Substitutions at the interface of an antibody Fv and a DUF4160 protein

The target was a DUF4160 domain-containing protein from Burkholderiales. Its site comprised strands bearing two arginines, the neighbouring loops and N-terminus, and a few helical residues.

Target sequence: MASLRHQHLRLVVYPNDHPPPHTHVIGPGWEIRVELSHPPALLTIGGPAKASDVTTALLAVAAHLAPLRALWRQLHD

Starting Fv: VH: QVQLVQSGAEVKKPGASVKVSCKAFGYTFTDDFIHWVRQAPGQGLEWVGWINPFNGETNYAQKFQGRVTMTRDTSISTAYMELSRLRSDDTAVYYCAREDDREHGFDIWGQGTMVTVSS VL: DIQMTQSPSSVSASVGDRVTIACRASESVDGWLNWYQQRPGKAPQLLIYAASRLQSGVPSRFSGSGSGTDFTLTINSLQPEDFATYYCQQTGSDSITFGGGTKLEIK

Modelled complex:
């Protein structure tokens, strides 16, 4: 796997995940899966994430969309 | 058995530099951030910075900016912290620690490396 | 930097007692709060992550609670091996900071 950091958030790409291309945004006790589309799209919420956590996660992914897509290709090609 | 193993104790004079190593065992080294934390004798814990072993990106506490350099060698699963222009108040135990990708805190710590700076 | 204030700085207690340690952040860290135990001469060990989640292998007498700025570590039946220093840690910003520590002494 590979990860990037946006401020305090970790954005993780796993080699064994299935399409569509997506990243995991990791929070304290929660995990938000975000599709690497333009714009990024919410896939799932795991755990007690607030609405503001979802907004923050989508913005973080948007800020790193190109490098996250590159990581997905590197791990799944 | 997941572990981090650090290099041995160092005695340095003021103005010198020290480079501490941290070798990872039992997990994929590039998966997780490595943090460095120091503890002066009888004092609390002080965060120095982190390195992302996947891409080499670093982030340093403001106090150490300009004096610390963190690097890694992925071929031997080893992280390094170099601290320059040492002074007596840099005397501390220096720990490396793994931050798990699931934000589980620093779940694995090295044994610590004592760095003594004295004239 | 977010300042982390622990209280008390030290506490003396008997085996079997319930002990609470407080940690306050100067601004919200949401649930980005960890607790560590450090025995003399040893590296810190993770006890609690994400404010309230127990690390694998840690006895259930340890628990954590809180969110935002106010957090508590509780030891519900103090054992002799619990004599140590306890640190809170926030990871809710770019710069990570620890509390000043709480030294727990067994009477």
């Amino acid at each position: 796997m590979a990860s990037l950091r946006h401020q305090h958030l970790r954005l993780v790409v796993y080699p064994n995940d299935h399409p569509p291309p997506h990243t995991h945004v990791i929070g304290p006790g929660w995990e938000i899966r975000v599709e690497l589309s333009h714009p990024p799209a919410l896939l799932t919420i795991g755990g007690p994430a607030k609405a503001s956590d979802v907004t923050t996660a989508l913005l973080a992914v948007a800020a790193h969309l190109a490098p996250l897509r590159a990581l997905w290709r590197q791990l799944h090609d | 058995q997941v572990q981090l193993v650090q290099s041995g104790a160092e005695v340095k004079k003021p103005g010198a530099s020290v480079k501490v190593s941290c070798k990872a065992f039992g997990y994929t080294f590039t998966d997780d951030f490595i943090h460095w934390v120091r503890q002066a004798p009888g004092q609390g814990l002080e965060w120095v910075g982190w390195i992302n072993p996947f891409n080499g990106e670093t982030n340093y506490a403001q106090k150490f900016q300009g004096r610390v350099t963190m690097t890694r060698d992925t071929s031997i699963s080893t992280a390094y912290m170099e601290l320059s222009r040492l002074r007596s108040d840099d005397t501390a135990v220096y720990y490396c620690a793994r931050e798990d990708d699931r934000e589980h805190g620093f779940d694995i710590w090295g044994q610590g490396t004592m760095v003594t700076v004295s004239s | 930097d977010i300042q982390m204030t622990q209280s008390p700085s030290s506490v003396s207690a008997s085996v079997g007692d319930r002990v609470t340690i407080a940690c306050r952040a100067s601004e919200s860290v949401d649930g980005w709060l960890n607790w560590y135990q450090q025995r003399p001469g040893k590296a810190p060990q993770l006890l609690i992550y994400a404010a309230s989640r127990l690390q694998s292998g840690v006895p259930s007498r340890f628990s954590g609670s809180g969110s935002g700025t106010d957090f508590t570590l509780t030891i519900n039946s103090l054992q002799p091996e619990d004599f140590a220093t306890y640190y809170c840690q926030q990871t809710g910003s770019d710069s990570i900071t620890f509390g000043g520590g709480t030294k727990l002494e067994i009477k």

Residues are numbered sequentially along each chain, not by an antibody convention. Nothing was measured in a laboratory: all structures and effects on binding were computed predictions. Each mutant was compared with the parent, meaning the best design up to that point.

1. Heavy D100G removed a CDR-H3 side chain at a position that hydrogen-bonded to target Arg10 through its backbone. The predicted effect on binding was strongly positive, and the mutant became the parent. Glycine kept that bond, although light Arg53 lost its contacts with target Gly29. The contacts did not explain the gain, but glycine may have relieved loop strain or removed an unhelpful charge.

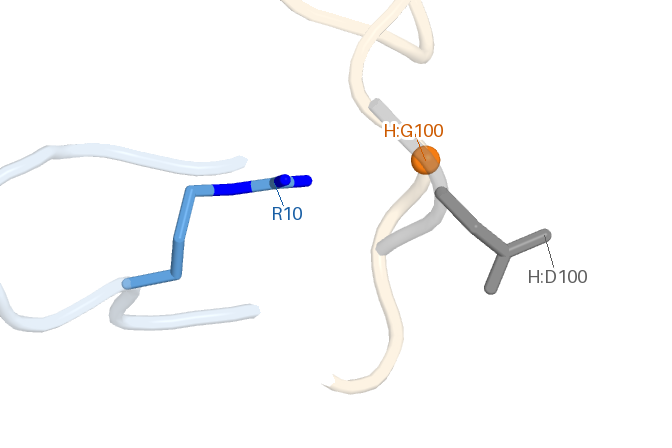
Heavy D100G beside target Arg10, with the old side chain in gray, the new in orange and target residues in blue. Dashes in these pictures mark polar contacts in a single prediction; only those that persist from model to model count as bonds in the text.

2. Heavy H104V replaced a CDR-H3 histidine that rested against target Arg10. When the mutant was assessed, the predicted verdict was beneficial, and the substitution was carried forward. Valine lightly brushed target Ile26, Gly27 and Pro28, while light Arg53 regained its hydrogen bond and packing with target Gly29. A compact nonpolar side chain probably suited this largely nonpolar stretch.

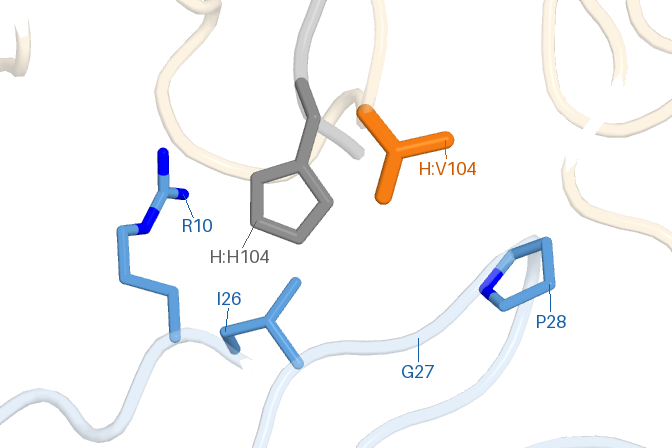
Heavy H104V with target Arg10, Ile26, Gly27 and Pro28.

3. Heavy H35E put an acid in place of a CDR-H1 histidine that only grazed target Arg5. Carrying it, the Fv was predicted to bind far more weakly than the parent. Glutamate formed a salt bridge with Arg5, and contacts around target Arg10 shifted: heavy Asp31, Asp32 and Glu99 gained interactions while heavy Asp101 lost one. Burying another charge may have cost more than the new pairings returned.

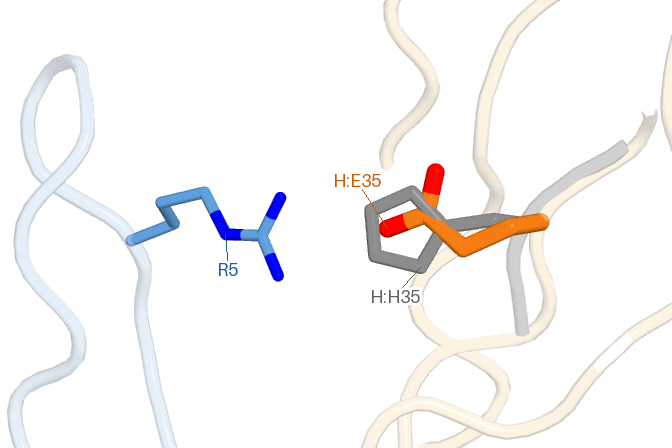
Heavy H35E beside target Arg5.

4. Heavy E99D shortened the CDR-H3 glutamate that formed salt bridges with target Arg5 and Arg10. The computed effect on binding was strongly negative. Aspartate retained both bridges and added a backbone hydrogen bond to Arg10, but heavy Asp101 lost its own bond there, and light Arg53 left target Gly29. Reaching the arginines with a shorter side chain probably displaced other parts of the interface.

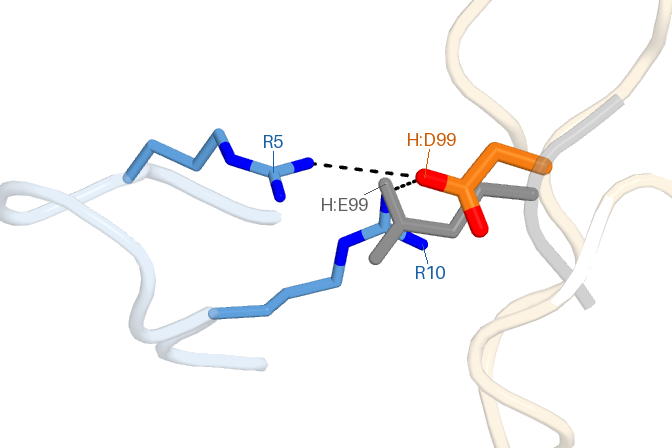
Heavy E99D with target Arg5 and Arg10.

5. Heavy D101K reversed the charge of a CDR-H3 residue that lay against target Met1 and used its backbone to hydrogen-bond to target Arg10. The modelled verdict was detrimental. Lysine kept the Met1 contact but lost the hydrogen bond, perhaps because a positive charge near the arginine shifted the loop.

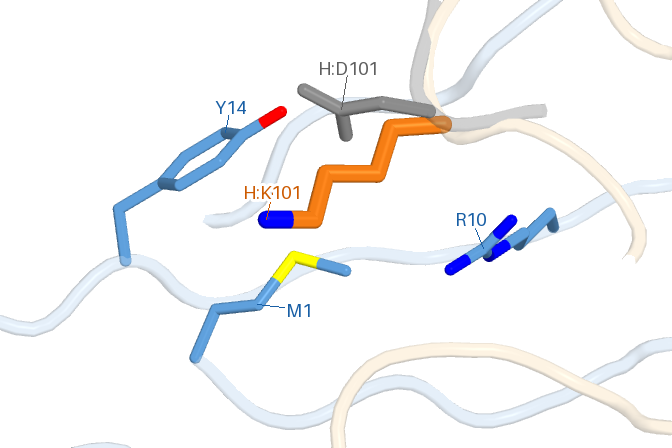
Heavy D101K with target Met1, Arg10 and Tyr14.

6. Heavy F33E replaced a CDR-H1 ring that packed against target Arg5 and Arg10. With this substitution, the Fv was expected to be a weaker binder than the parent. Glutamate made a salt bridge with Arg5 but gave up the packing. An aromatic face can lie against arginine's flat guanidinium group, and one ion pair apparently could not replace contact with two such residues.

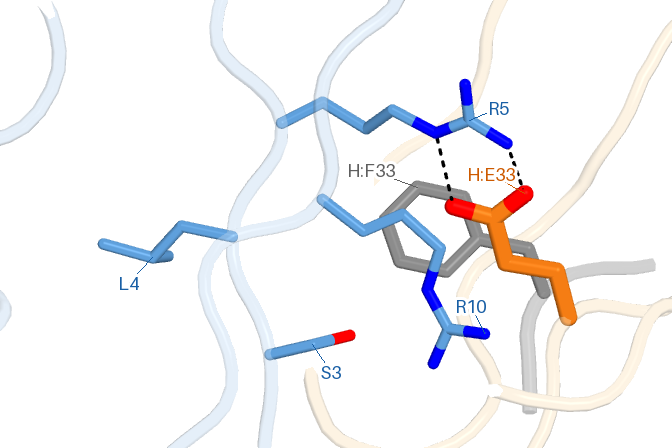
Heavy F33E with target Ser3, Leu4, Arg5 and Arg10.

7. Heavy D32N exchanged acid for amide at a CDR-H1 position in marginal contact with target Met1. The predicted effect on binding was positive, and this mutant became the parent. Asparagine touched Met1 just as lightly, so the contacts offered no explanation. One possibility was reduced repulsion among nearby heavy-chain acids.

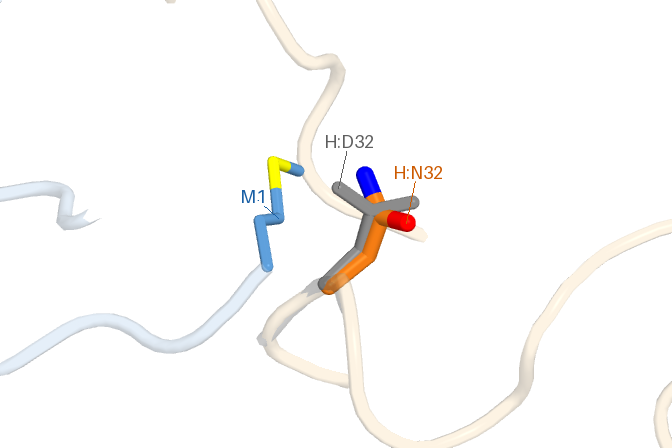
Heavy D32N beside target Met1.

8. Heavy F54Y added a hydroxyl to the CDR-H2 ring that sat against target Ala2 and Leu71. The computed verdict was inconsequential, and the parent was retained. Tyrosine preserved both contacts and hydrogen-bonded to target Gln74. That bond may have done little more than replace bonds to water.

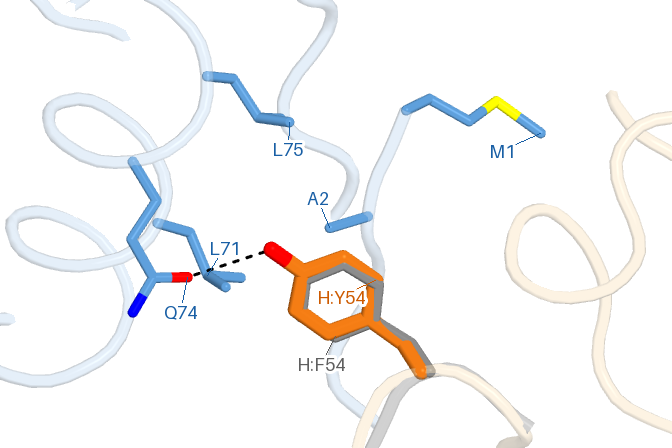
Heavy F54Y with target residues including Ala2, Leu71 and Gln74.

9. Heavy E99W placed a bulky, uncharged ring where glutamate had paired with target Arg5 and Arg10. Carrying it, the Fv was predicted to be a much weaker binder than the parent. The complex could not be modelled reliably, leaving the new contacts unknown. Loss of the salt bridges and crowding were both plausible causes.

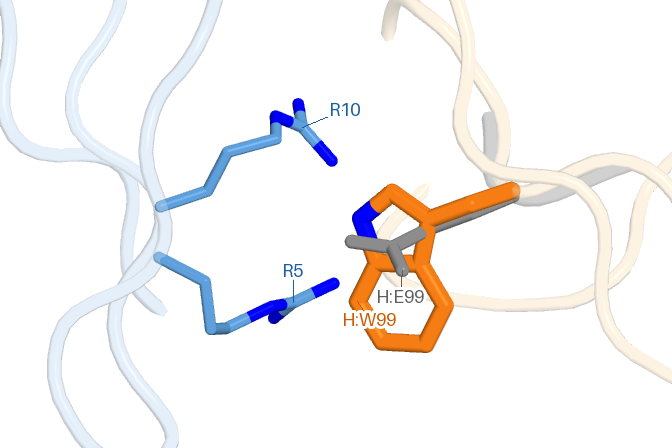
Heavy E99W laid onto the parent's pose, with target Arg5 and Arg10.

10. Heavy F54M substituted a flexible side chain for the ring contacting target Ala2 and Leu71. The modelled effect on binding was neutral, so phenylalanine stayed. Methionine packed against the same two residues. Together with the tyrosine mutant, this suggested that nonpolar bulk mattered more here than a particular shape.

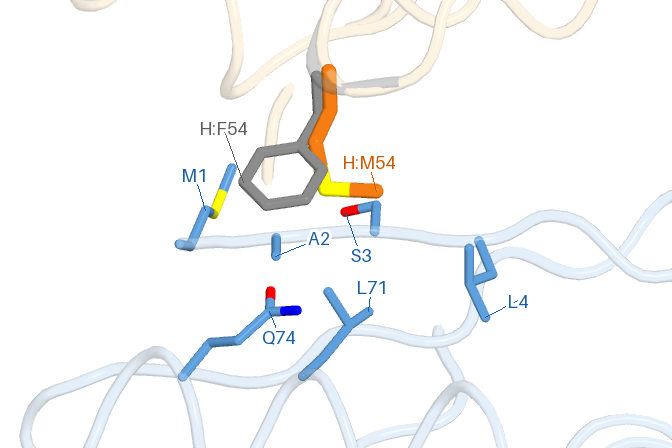
Heavy F54M with target residues including Ala2, Leu4 and Leu71.

11. Light G92N added a side chain to a CDR-L3 glycine that scarcely reached target His8. On assessment, the predicted verdict was detrimental. The asparagine backbone hydrogen-bonded to His8, and heavy Asp101 gained packing with target Met1. These additions did not account for the decline, which may have reflected a need for glycine's small size or backbone freedom.

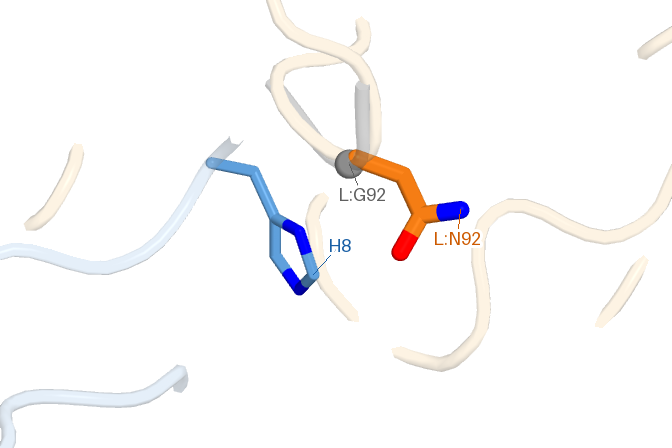
Light G92N beside target His8.

12. Light G31Y introduced a ring at a CDR-L1 glycine that skimmed target Pro28. The resulting Fv was expected to bind more weakly than the parent. Tyrosine did pack against Pro28, a pairing that is often favourable. The cost therefore probably lay elsewhere, perhaps in the conformation of the loop.

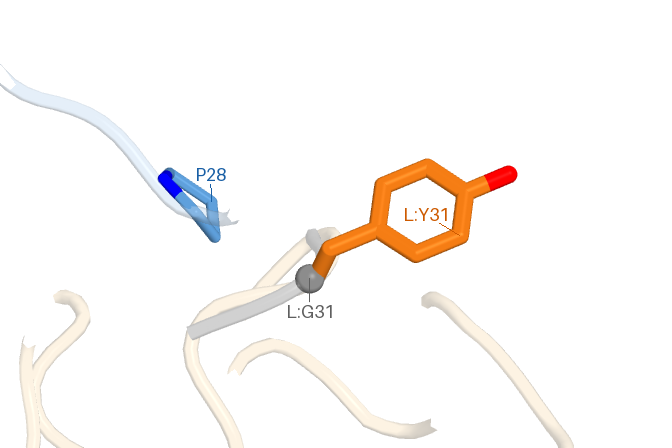
Light G31Y beside target Pro28.

13. Heavy D31W replaced a CDR-H1 aspartate that both packed against target Met1 and hydrogen-bonded to its backbone. The predicted effect on binding was negative. Tryptophan kept only the packing, suggesting that a larger surface could not compensate for the polar interaction at the target's N-terminus.

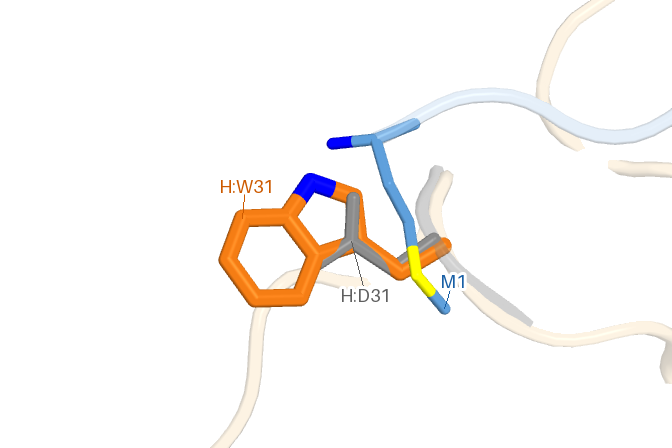
Heavy D31W beside target Met1.

14. Heavy F33Q put a neutral amide in place of the ring lying against target Arg5 and Arg10. The computed verdict was severely detrimental. Glutamine hydrogen-bonded to Arg5 but, like glutamate, lost the packing. Both results pointed to the value of the ring, with glutamate's charge perhaps offering partial compensation.

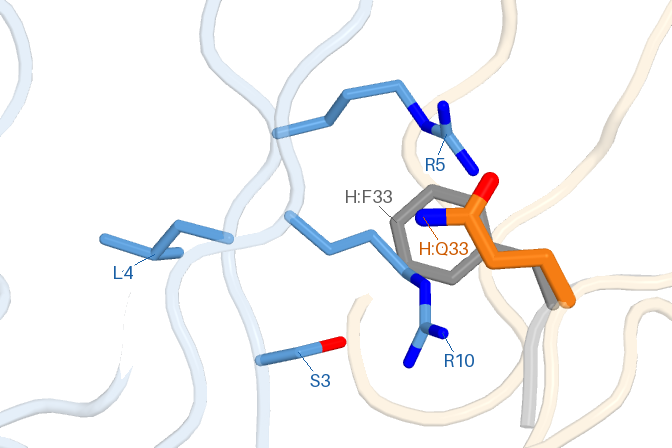
Heavy F33Q with target Ser3, Leu4, Arg5 and Arg10.

15. Heavy D31L exchanged the aspartate bonded to the target Met1 backbone for a nonpolar residue of similar shape. Carrying it, the Fv was predicted to bind far more weakly than the parent. Leucine, like tryptophan, packed against Met1 without the hydrogen bond. That shared loss probably hurt both mutants, although the contacts did not show why leucine fared worse.

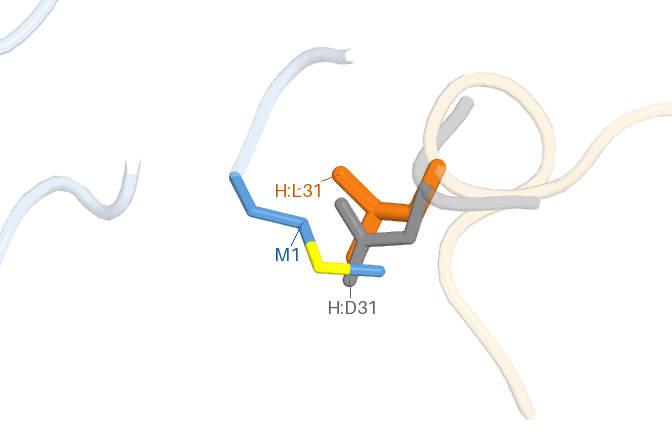
Heavy D31L beside target Met1.

16. Light D30Y replaced a CDR-L1 aspartate that formed a salt bridge with target Lys50 while lying near the like charge of target Asp53. The modelled effect on binding was strongly negative. No dependable arrangement of the complex emerged. Any relief from repulsion was presumably outweighed by the missing salt bridge or the added bulk.

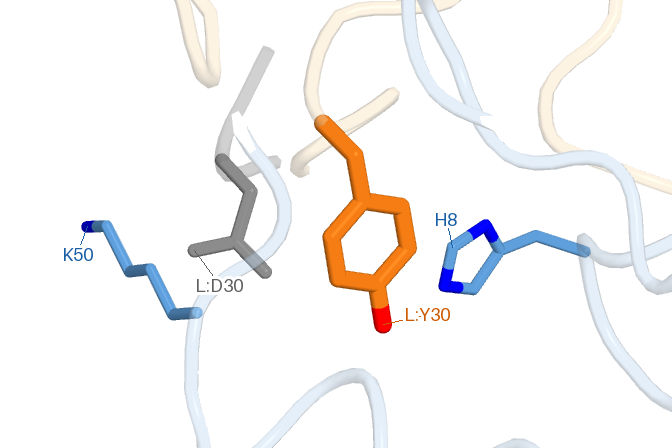
Light D30Y with target His8 and Lys50.

17. Heavy H35Q substituted an amide for the histidine in slight contact with target Arg5. The predicted verdict was detrimental. Glutamine made no consistent contact with the target. Since glutamate had also fared poorly here, the histidine ring may have helped to support the surrounding antibody residues.

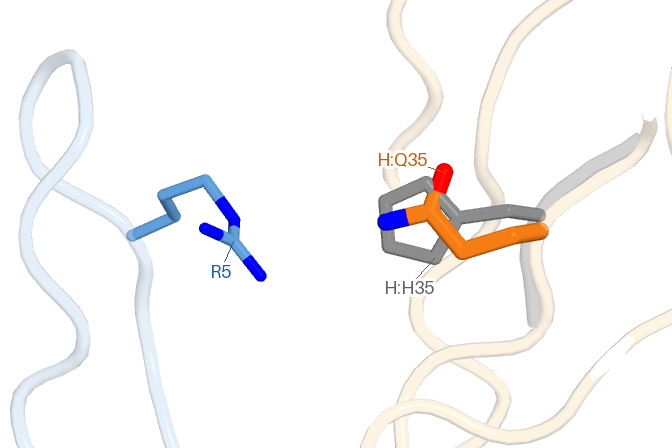
Heavy H35Q beside target Arg5.

The best design overall carried heavy D32N+D100G+H104V and an unchanged light chain. It was predicted to bind far better than the starting Fv, and its interface was modelled with confidence.

Final Fv: VH: QVQLVQSGAEVKKPGASVKVSCKAFGYTFTDNFIHWVRQAPGQGLEWVGWINPFNGETNYAQKFQGRVTMTRDTSISTAYMELSRLRSDDTAVYYCAREGDREVGFDIWGQGTMVTVSS VL: DIQMTQSPSSVSASVGDRVTIACRASESVDGWLNWYQQRPGKAPQLLIYAASRLQSGVPSRFSGSGSGTDFTLTINSLQPEDFATYYCQQTGSDSITFGGGTKLEIK

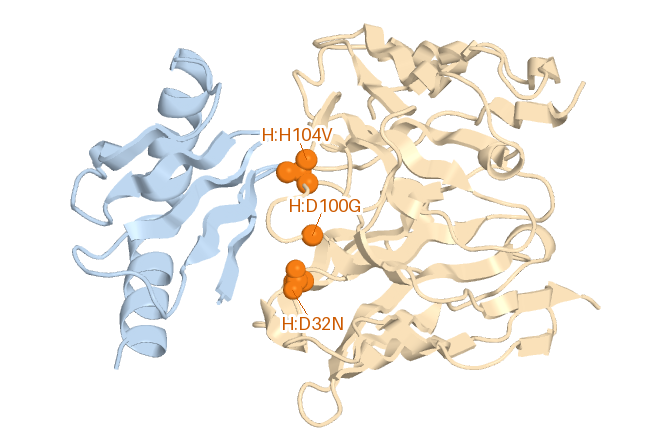
The final complex, with the target in pale blue, the binder in pale orange and side chains that differ from the start as orange spheres.

Taken together, the predictions favoured a binder that met target Arg5 and Arg10 with an aromatic ring at heavy 33 and an acid of glutamate's length at heavy 99. They also favoured aspartates at heavy 31, for the target Met1 backbone, and at light 30, for target Lys50. Heavy 54 accepted phenylalanine, tyrosine or methionine against target Ala2 and Leu71. Small residues suited two CDR-H3 positions, with glycine at heavy 100 and valine at heavy 104, where it packed against target Pro28 in the final model. A neutral amide was preferred to an acid at heavy 32. Heavy Trp50, Asn52 and Arg102 and light Trp32, Ala50, Arg53 and Asp94 also contacted the target but were not varied.

The predictions argued against replacing heavy His35, putting a positive charge at heavy 101, or enlarging light Gly31 and Gly92. They also cautioned against adding acids simply because the site bore arginines: a new salt bridge did not make up for the loss of a ring at either heavy 33 or heavy 35.